# Variants of a helical minibinder against an archaeal CBS domain-containing protein

The binder covered a long, largely helical surface of its target, a CBS domain-containing protein from Archaea. A cluster of arginines lay at one end of this surface, a hydrophobic groove ran through the middle, and a helix bearing an exposed tyrosine extended to the other end. The binder, 64 residues long, laid two helices across the site, with their connecting loop beside the arginines.

Target sequence: MRARVPVFEIMTATPLTIGVDASVAEAAGLMRANDVGSLIVIEDGRPSGIVTERDVVTKVAAEERAPRDVRVRDIMSAPVVAIHPDEEVLEAARLMSSRKIRRLAVVKEGALVGILTENDILRIWPSLVDVTREYDRAGLEARFAKAIEGHCEACGVYSTNLMWDRNLLACADCRGG

Starting binder sequence: SPLRALTEREHATNQRLTAELERLHAEYYAAMERAGGIDDEESDRIWWAYLKVLIAFAEFLLAQ

Structure prediction before any mutation:
Amino acid sequence: MRARVPVFEIMTATPLTIGVDASVAEAAGLMRANDVGSLIVIEDGRPSGIVTERDVVTKVAAEERAPRDVRVRDIMSAPVVAIHPDEEVLEAARLMSSRKIRRLAVVKEGALVGILTENDILRIWPSLVDVTREYDRAGLEARFAKAIEGHCEACGVYSTNLMWDRNLLACADCRGG
Amino acid sequence: SPLRALTEREHATNQRLTAELERLHAEYYAAMERAGGIDDEESDRIWWAYLKVLIAFAEFLLAQ
């Protein structure tokens, strides 16, 4: 169904990463330089966590810590919550809701292949409206296809199953099969 | 695949969920604007509400 959208279709395929032992100053610099609000944290070549602008504000700035003296591992959300790129976006939404998170790492066979964010989810809204318009159109078509009662315009016999056949109301026998 | 016609009740459900998604979508961006682009407790609450409605809407569509 068109409401079935795999994660890989909406995810960011080349997510920015940072090492778990990098400083928060490095992380903040990378976020600013690339206009992103989060980074996937890598430890031993694997996704380990996610660090966000909110982490920097709440765990570093608000606590009056020097960013160069704080490590990403000390403020990141860990372990990383991950989803397979072939999973449905509905399942991603359920996971975000149950875990109270806004971002998922997209991982295939242990390899980081993307990041899925709340902004990615928010962008599918127009596609869902398009699906509902198809249902509305189908309802109108079914209503127009509804059988009509009266006399067949082709043969004159009374019928409870008249339908438009080209340019006249015809009974089932006159419509042919 | 051909789509079936919605009942009156299903149509009402569709309209209600669509309107609520639109409202929460707008509220979310307004909250993010007030927060200066960095999520906070207010935008969190709106985001969770949006997710719940989105999940309900997707489930409604799949059941059709």

All structures and binding changes described here were predicted by computation, and none was checked by measurement. Each round introduced two mutations into the parent, meaning the best binder up to that point, so every outcome belonged to a pair.

## The groove and the arginine cluster

Round 1 combined Leu21Met and Leu51Lys. Binder Leu21 had rested on target Trp125, and Leu51 on target Ala93, Met96 and Ser97. In this variant, the binder's predicted hold on the target was far weaker. No reliable bound arrangement emerged, so new contacts could not be assigned. Placing a charged lysine in a mostly nonpolar site seemed a likelier cause than the conservative change to methionine.

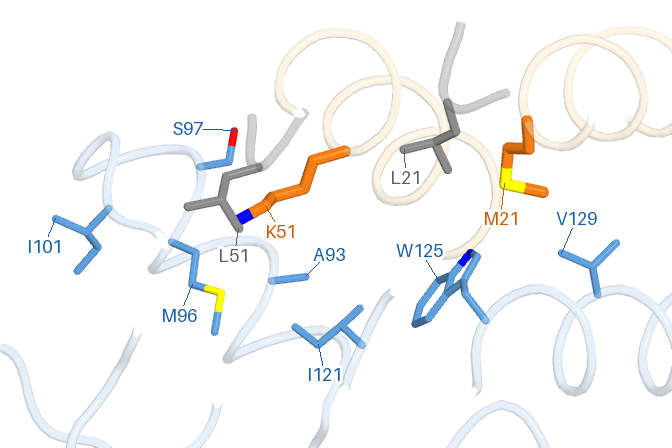
Leu51Lys and Leu21Met near target Ala93, Met96, Ser97 and Trp125, with old side chains in gray, new ones in orange and target residues in blue. Only one of the repeated predictions is pictured each time, with dashes for its possible hydrogen bonds; only those that persist from model to model count as bonds in the text.

Round 2 placed Asp39Tyr and Asp40Tyr in the connecting loop. Binder Asp39 had formed salt bridges with target Arg54 and Arg102, which Asp40 only grazed. The pair was predicted to reduce binding greatly. The variant could not be placed on the target with any certainty, plausibly because two bulky rings had replaced negative charges facing a positive patch.

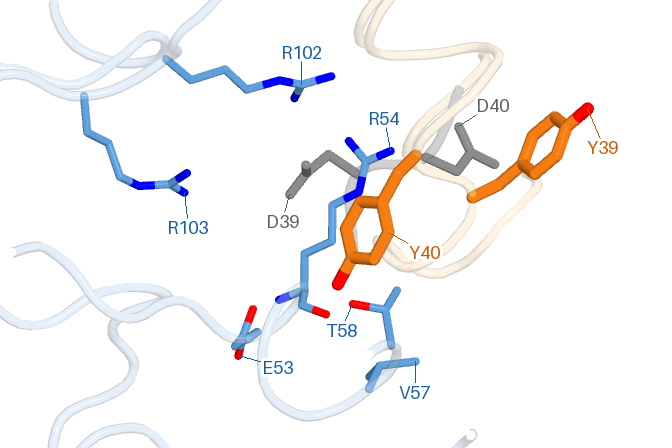
Asp39Tyr and Asp40Tyr laid onto the parent's pose, beside target Arg54, Arg102 and Arg103.

Round 3 tested Leu6Trp and Ile55Tyr. Binder Leu6 had touched target Tyr135, while Ile55 spanned target Leu90, Ala93 and Arg94. For modelled binding, the pair was very harmful. Trp6 reached target Thr132 as well as Tyr135, but Tyr55 retained only Arg94, and binder Leu51 lost target Met96. The tyrosine may have been too large to let the second helix settle into the groove.

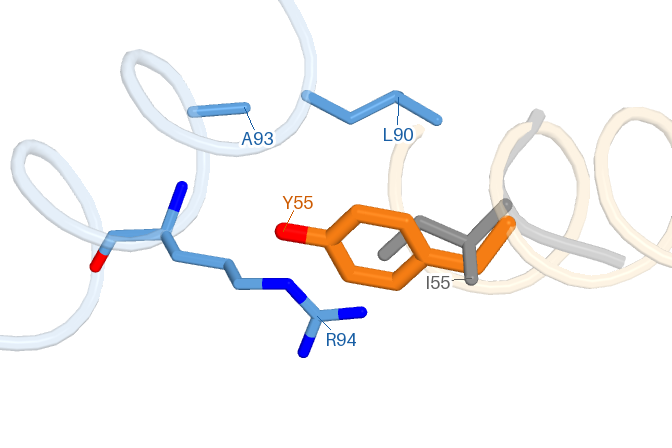
Ile55Tyr beside target Leu90, Ala93 and Arg94, with the parent laid onto the variant's pose.

Round 4 introduced Tyr29Leu and Ile38Val. Binder Tyr29 had leaned on target Leu122, and Ile38 on target Glu53 and Arg54. The mutations were predicted to make the binder bind about as before, and the parent was retained. Val38 kept both partners, whereas Leu29 only brushed its own. New packing elsewhere, including binder Leu54 against target Leu128, may have offset the losses.

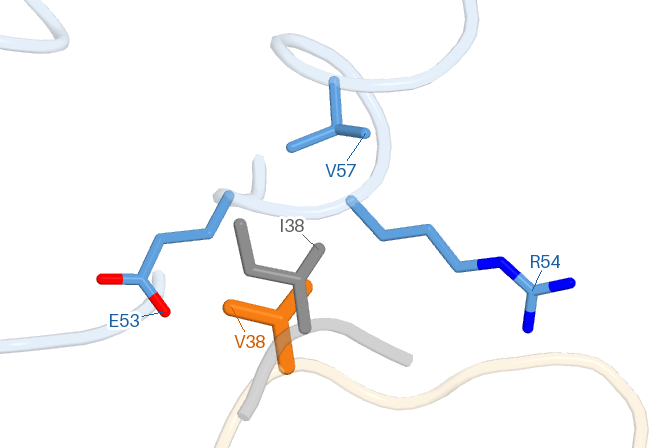
Ile38Val beside target Glu53, Arg54 and Val57.

Round 5 paired Asp44Tyr with Phe57Ser. Binder Asp44 had formed salt bridges with target Arg54 and Arg102, and Phe57 had covered target Leu128 and Thr132. The variant was a weaker predicted binder than the parent. Tyr44 lay against Arg102 without pairing charges, and Ser57 scarcely reached Thr132. Either the lost salt bridges or the lost hydrophobic cover could have contributed.

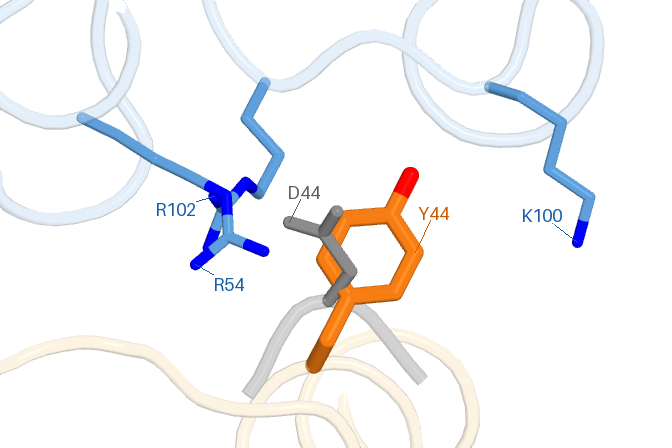
Asp44Tyr beside target Arg54, Lys100 and Arg102.

## The tyrosine-bearing helix and the groove's margins

Round 6 applied Phe57Ile and Gln64Leu, still to the starting design. Binder Phe57 had contacted target Leu128 and Thr132, and Gln64 target Tyr135. The computed effect on binding was favorable, and the variant became the parent. Ile57 made only marginal contact, Leu64 stayed on Tyr135, and binder Asn14 and Thr18 gained hydrogen bonds to target Thr132. Leucine may have suited the aromatic ring better than glutamine did, although its contribution was not isolated.

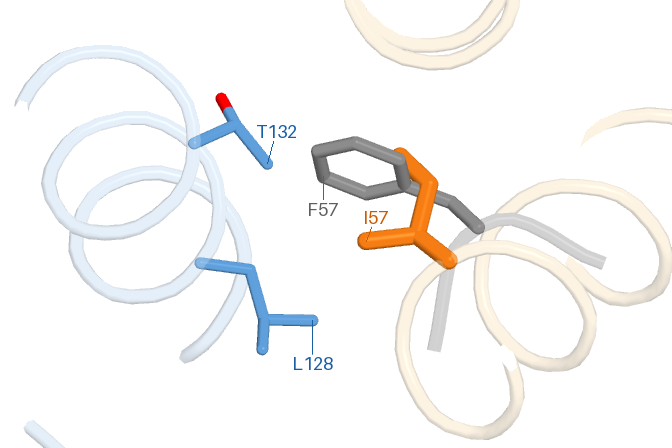
Phe57Ile beside target Leu128 and Thr132.

Round 7 combined His11Tyr and Asp39Asn. Binder His11 had hydrogen-bonded to target Asp136, and Asp39 had paired with target Arg54 and Arg102. In this variant, the predicted hold on the target was essentially unchanged, and neither mutation was kept. Tyr11 met target Arg143, while Asn39 remained against Arg102 without a salt bridge. The charge at position 39 thus appeared dispensable here, where size and polarity were preserved.

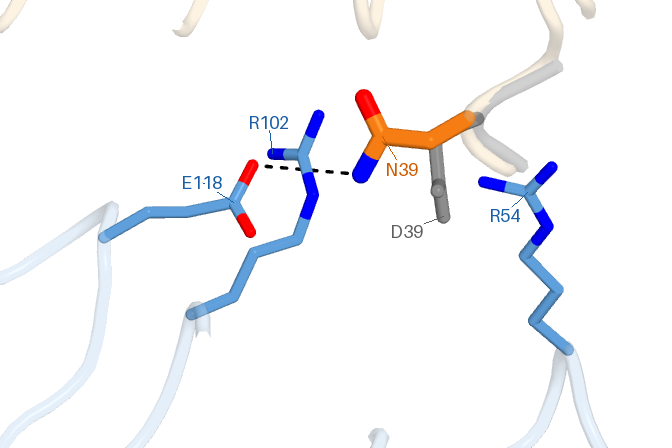
Asp39Asn beside target Arg54, Arg102 and Glu118.

Round 8 tested His25Thr and Trp48Gln. Binder His25 had touched and hydrogen-bonded to target Trp125, and Trp48 had lain across target Lys100, Ile101 and Arg102. The pair boosted predicted binding and was carried forward. Thr25 still touched Trp125, and Gln48 kept only Lys100. Binder Tyr28 gained packing against target Glu118, and binder Asp39 moved a salt bridge from target Arg54 to Arg103. The smaller side chains may have let their neighbors fit more closely.

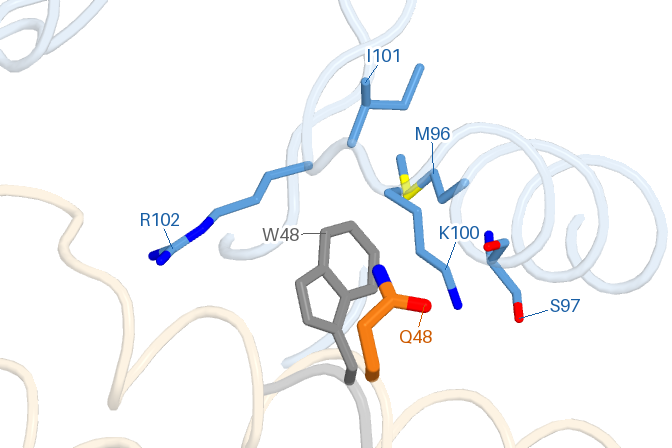
Trp48Gln beside target Lys100, Ile101 and Arg102.

Round 9 shortened two side chains with Leu6Val and Glu22Asp. Binder Leu6 had rested on target Tyr135, and Glu22 on target Trp125. For computed binding, the pair was largely inconsequential, and the parent stayed. The binder shifted, leaving Val6 just within reach of target Lys146 and Asp22 hardly touching Trp125, while binder Leu3 lost target Glu134 and Tyr135. The contacts did not explain why these losses cost so little.

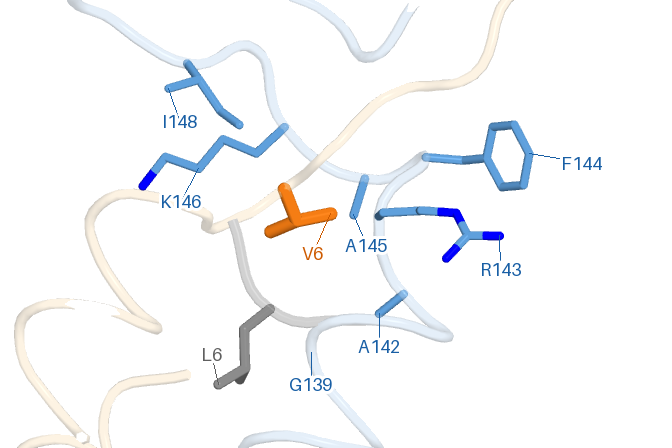
Leu6Val near target Ala142, Arg143 and Lys146, with the parent laid onto the variant's pose.

Round 10 introduced Leu3Val and Tyr50Met. Binder Leu3 had contacted target Glu134 and Tyr135, and Tyr50 target Leu122. The mutations left the binder with about the same expected affinity and were not retained. Val3 sat against target Tyr135 and Ala138, and Met50 only skimmed Leu122. A new hydrogen bond from binder Gln48 to the backbone of target Met96 may have compensated.

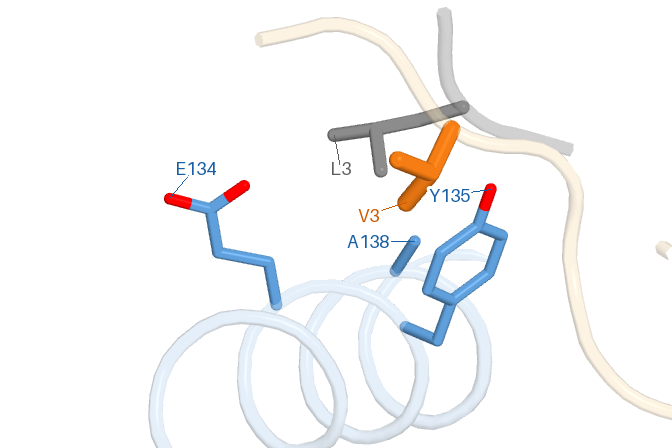
Leu3Val beside target Glu134, Tyr135 and Ala138.

## The groove floor and the charged borders

Round 11 paired Tyr50Gln with Leu51Tyr. Binder Tyr50 had leaned on target Leu122, and Leu51 on target Ala93, Met96 and Ser97. The variant was predicted to be a far weaker binder than the parent. Gln50 kept its partner, while Tyr51 extended to target Ile121 and Leu122 and hydrogen-bonded to the backbone of target Glu118. Binder Tyr28, Tyr29 and Asp40 each lost a contact, suggesting that the ring was accommodated at the expense of the surrounding interface.

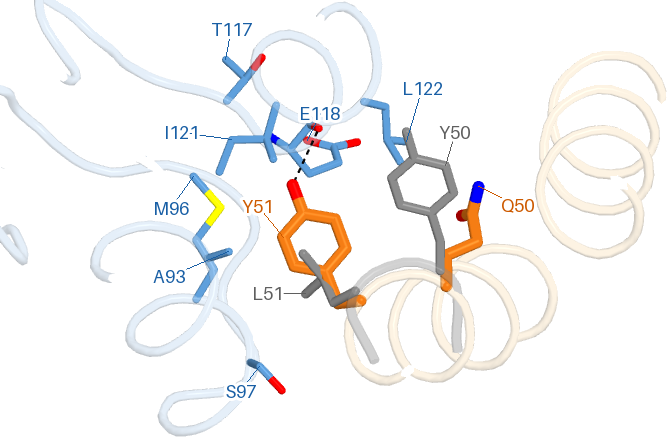
Leu51Tyr and Tyr50Gln among target Ala93, Met96, Glu118, Ile121 and Leu122.

Round 12 combined Gln15Asp and Asp44Met. Binder Gln15 had no persistent partner, whereas Asp44 had paired with target Arg54 and Arg102. The modelled effect on binding was about neutral, leaving the parent in place. Asp15 remained free, and Met44 lay along target Lys100, Ile101 and Arg102. Packing by the flexible methionine apparently made up for the salt bridges, so their loss alone was unlikely to explain round 5.

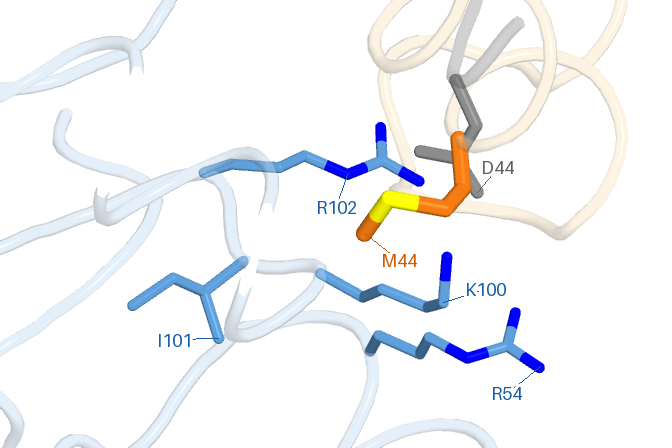
Asp44Met beside target Arg54, Lys100, Ile101 and Arg102.

Round 13 tested Asp39Trp and Leu64Ala. Binder Asp39 had touched target Arg54 and paired with Arg102 and Arg103, close to the like charge of target Glu118. Binder Leu64 had rested on target Tyr135. In this variant, the predicted hold was much weaker. Trp39 contacted all four of the aspartate's neighbors, but Ala64 had no lasting contact, and binder Leu3 and Leu6 also left Tyr135. Bulk in the loop, the uncovering of that tyrosine, or both may have been responsible.

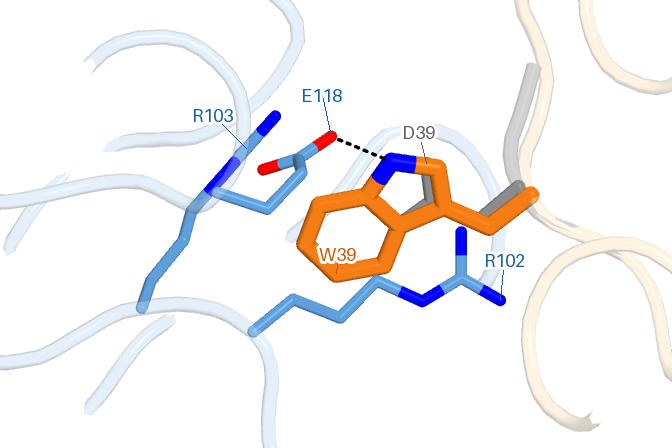
Asp39Trp beside target Arg102, Arg103 and Glu118, with the parent laid onto the variant's pose.

Round 14 introduced His11Arg and Asn14Ala. Binder His11 had hydrogen-bonded to target Asp136, and Asn14 had touched target Thr132. The pair did not appreciably alter predicted binding and was set aside. Arg11 lay against Asp136 but also near the positive target Arg143, and Ala14 scarcely reached Thr132. The original polar contacts probably contributed little.

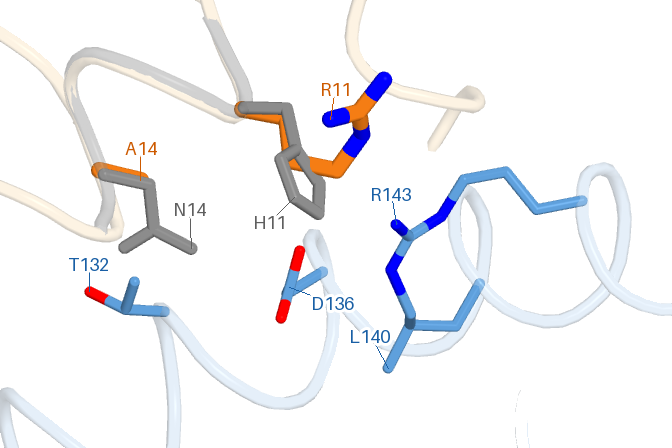
His11Arg and Asn14Ala beside target Thr132, Asp136 and Arg143.

## The groove walls and the binder's termini

Round 15 combined Leu54Phe and Ile57Phe. Binder Leu54 had only grazed target Ala93, Ile121 and Leu128, and Ile57 had touched Leu128. For predicted binding, the pair was beneficial, and the variant became the parent. Phe54 engaged target Val89, Ala93, Ile121, Ile124, Trp125 and Leu128, while the restored Phe57 covered target Leu128 and Val129. Filling a hydrophobic pocket that leucine had left partly empty was a plausible explanation, although the two rings were not tested separately.

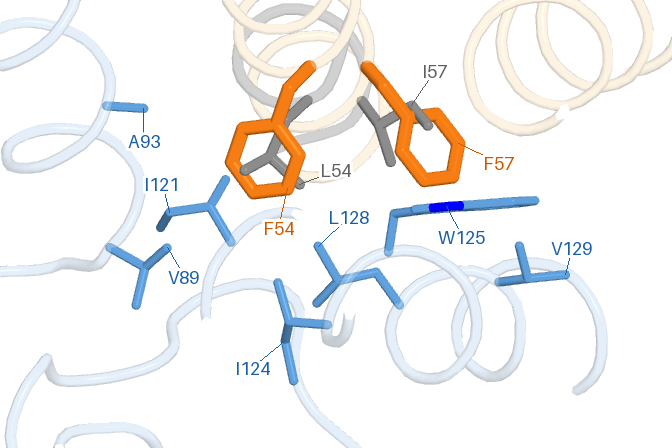
Leu54Phe and Ile57Phe among target Val89, Ala93, Ile121, Ile124, Trp125, Leu128 and Val129.

Round 16 paired Leu51Tyr with Leu64Lys. Binder Leu51 had sat against target Ala93, Met96 and Ser97, and Leu64 against target Tyr135. The mutations were predicted to make the binder bind far worse. Both new residues kept those partners, but Tyr51 gained a hydrogen bond to the backbone of target Ile101, while binder Trp47 lost its own bond there and its contact with Met96. As in round 11, tyrosine seemed to disturb nearby contacts, though the lysine may also have mattered.

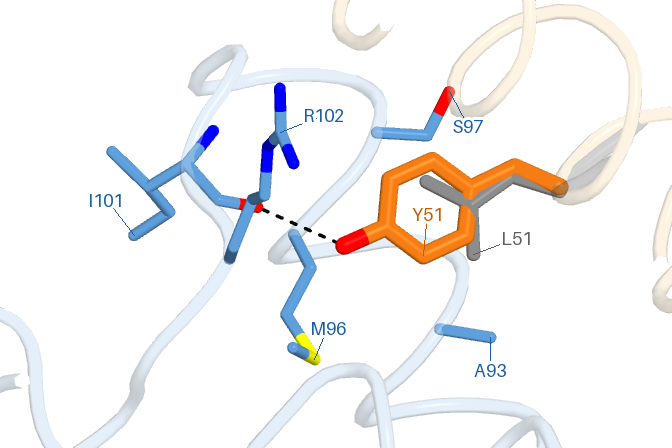
Leu51Tyr beside target Ala93, Met96, Ser97 and Ile101.

Round 17 tested Leu3Ser and Ile55Gln. Binder Leu3 had contacted target Glu134, Tyr135 and Ala138, and Ile55 target Leu90, Ala93 and Arg94. The variant was little different from the parent in computed binding and did not replace it. Ser3 disengaged, but binder Pro2 took over Glu134 and Tyr135. Gln55 preserved the isoleucine's contacts, unlike tyrosine in round 3, suggesting that fit mattered more than hydrophobicity there.

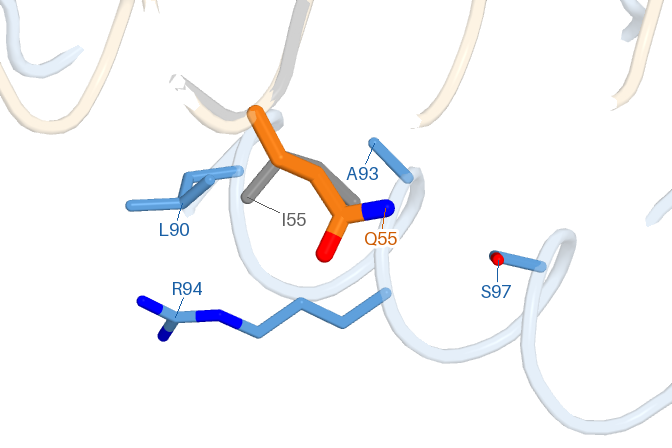
Ile55Gln beside target Leu90, Ala93 and Arg94.

Round 18 introduced Ala5Glu and Glu41Lys. Binder Ala5 had made glancing contact with target Tyr135 and Gly139, as had Glu41 with target Arg54. The predicted effect was roughly neutral, and the parent was kept. Glu5 touched Gly139 and formed a salt bridge with target Arg143, while Lys41 stayed peripheral. Charges at the rim were probably too exposed to water to matter much.

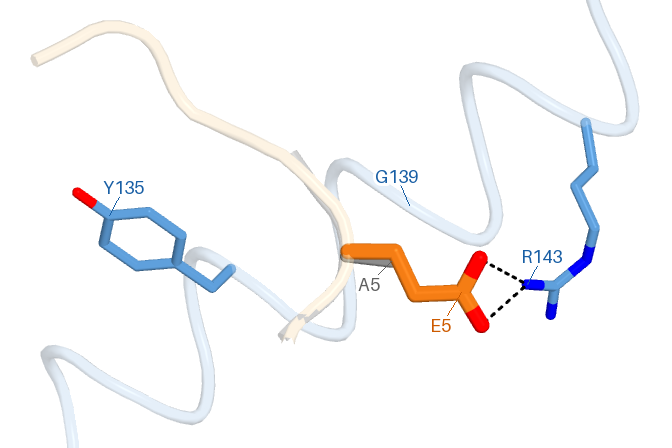
Ala5Glu beside target Tyr135, Gly139 and Arg143.

## The interface as a whole

The best design was that of round 15, which was predicted to bind far better than the starting binder. It carried His25Thr, Trp48Gln, Leu54Phe and Gln64Leu, with position 57 returned to phenylalanine.

Final binder sequence: SPLRALTEREHATNQRLTAELERLTAEYYAAMERAGGIDDEESDRIWQAYLKVFIAFAEFLLAL

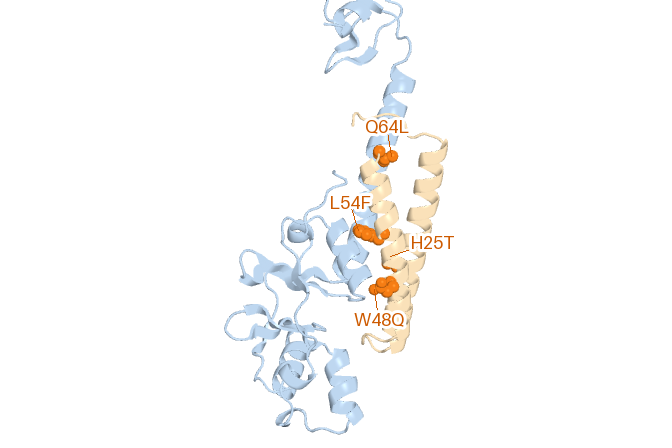
The whole final complex, with the target in pale blue, the binder in pale orange and side chains that differ from the start as orange spheres.

Although paired mutations left every single-position preference an inference, the predictions favored a second helix closely fitted to the groove. This meant phenylalanine at binder position 54, in the pocket lined by target Val89, Ile121 and Ile124, and leucine at position 51, where every variant with lysine or tyrosine fared far worse. Position 55 accepted isoleucine or glutamine, and position 57 isoleucine or phenylalanine. Binder Tyr28 and Trp47 linked the groove to target Arg102 and Glu118 but were never varied.

Beside the target's arginines, the predictions favored a small polar residue, aspartate or asparagine, at binder position 39, and accepted aspartate or methionine at 44. They also favored the smaller threonine and glutamine together at positions 25 and 48, and leucine at 64 against target Tyr135. Binder positions 3, 5, 11, 14, 15 and 41 appeared tolerant. The changes associated with weaker predicted binding, and so best avoided, were chiefly aromatic bulk at positions 39, 51 and 55, charge at 51, and loss of a sizeable hydrophobic side chain at 57 or 64.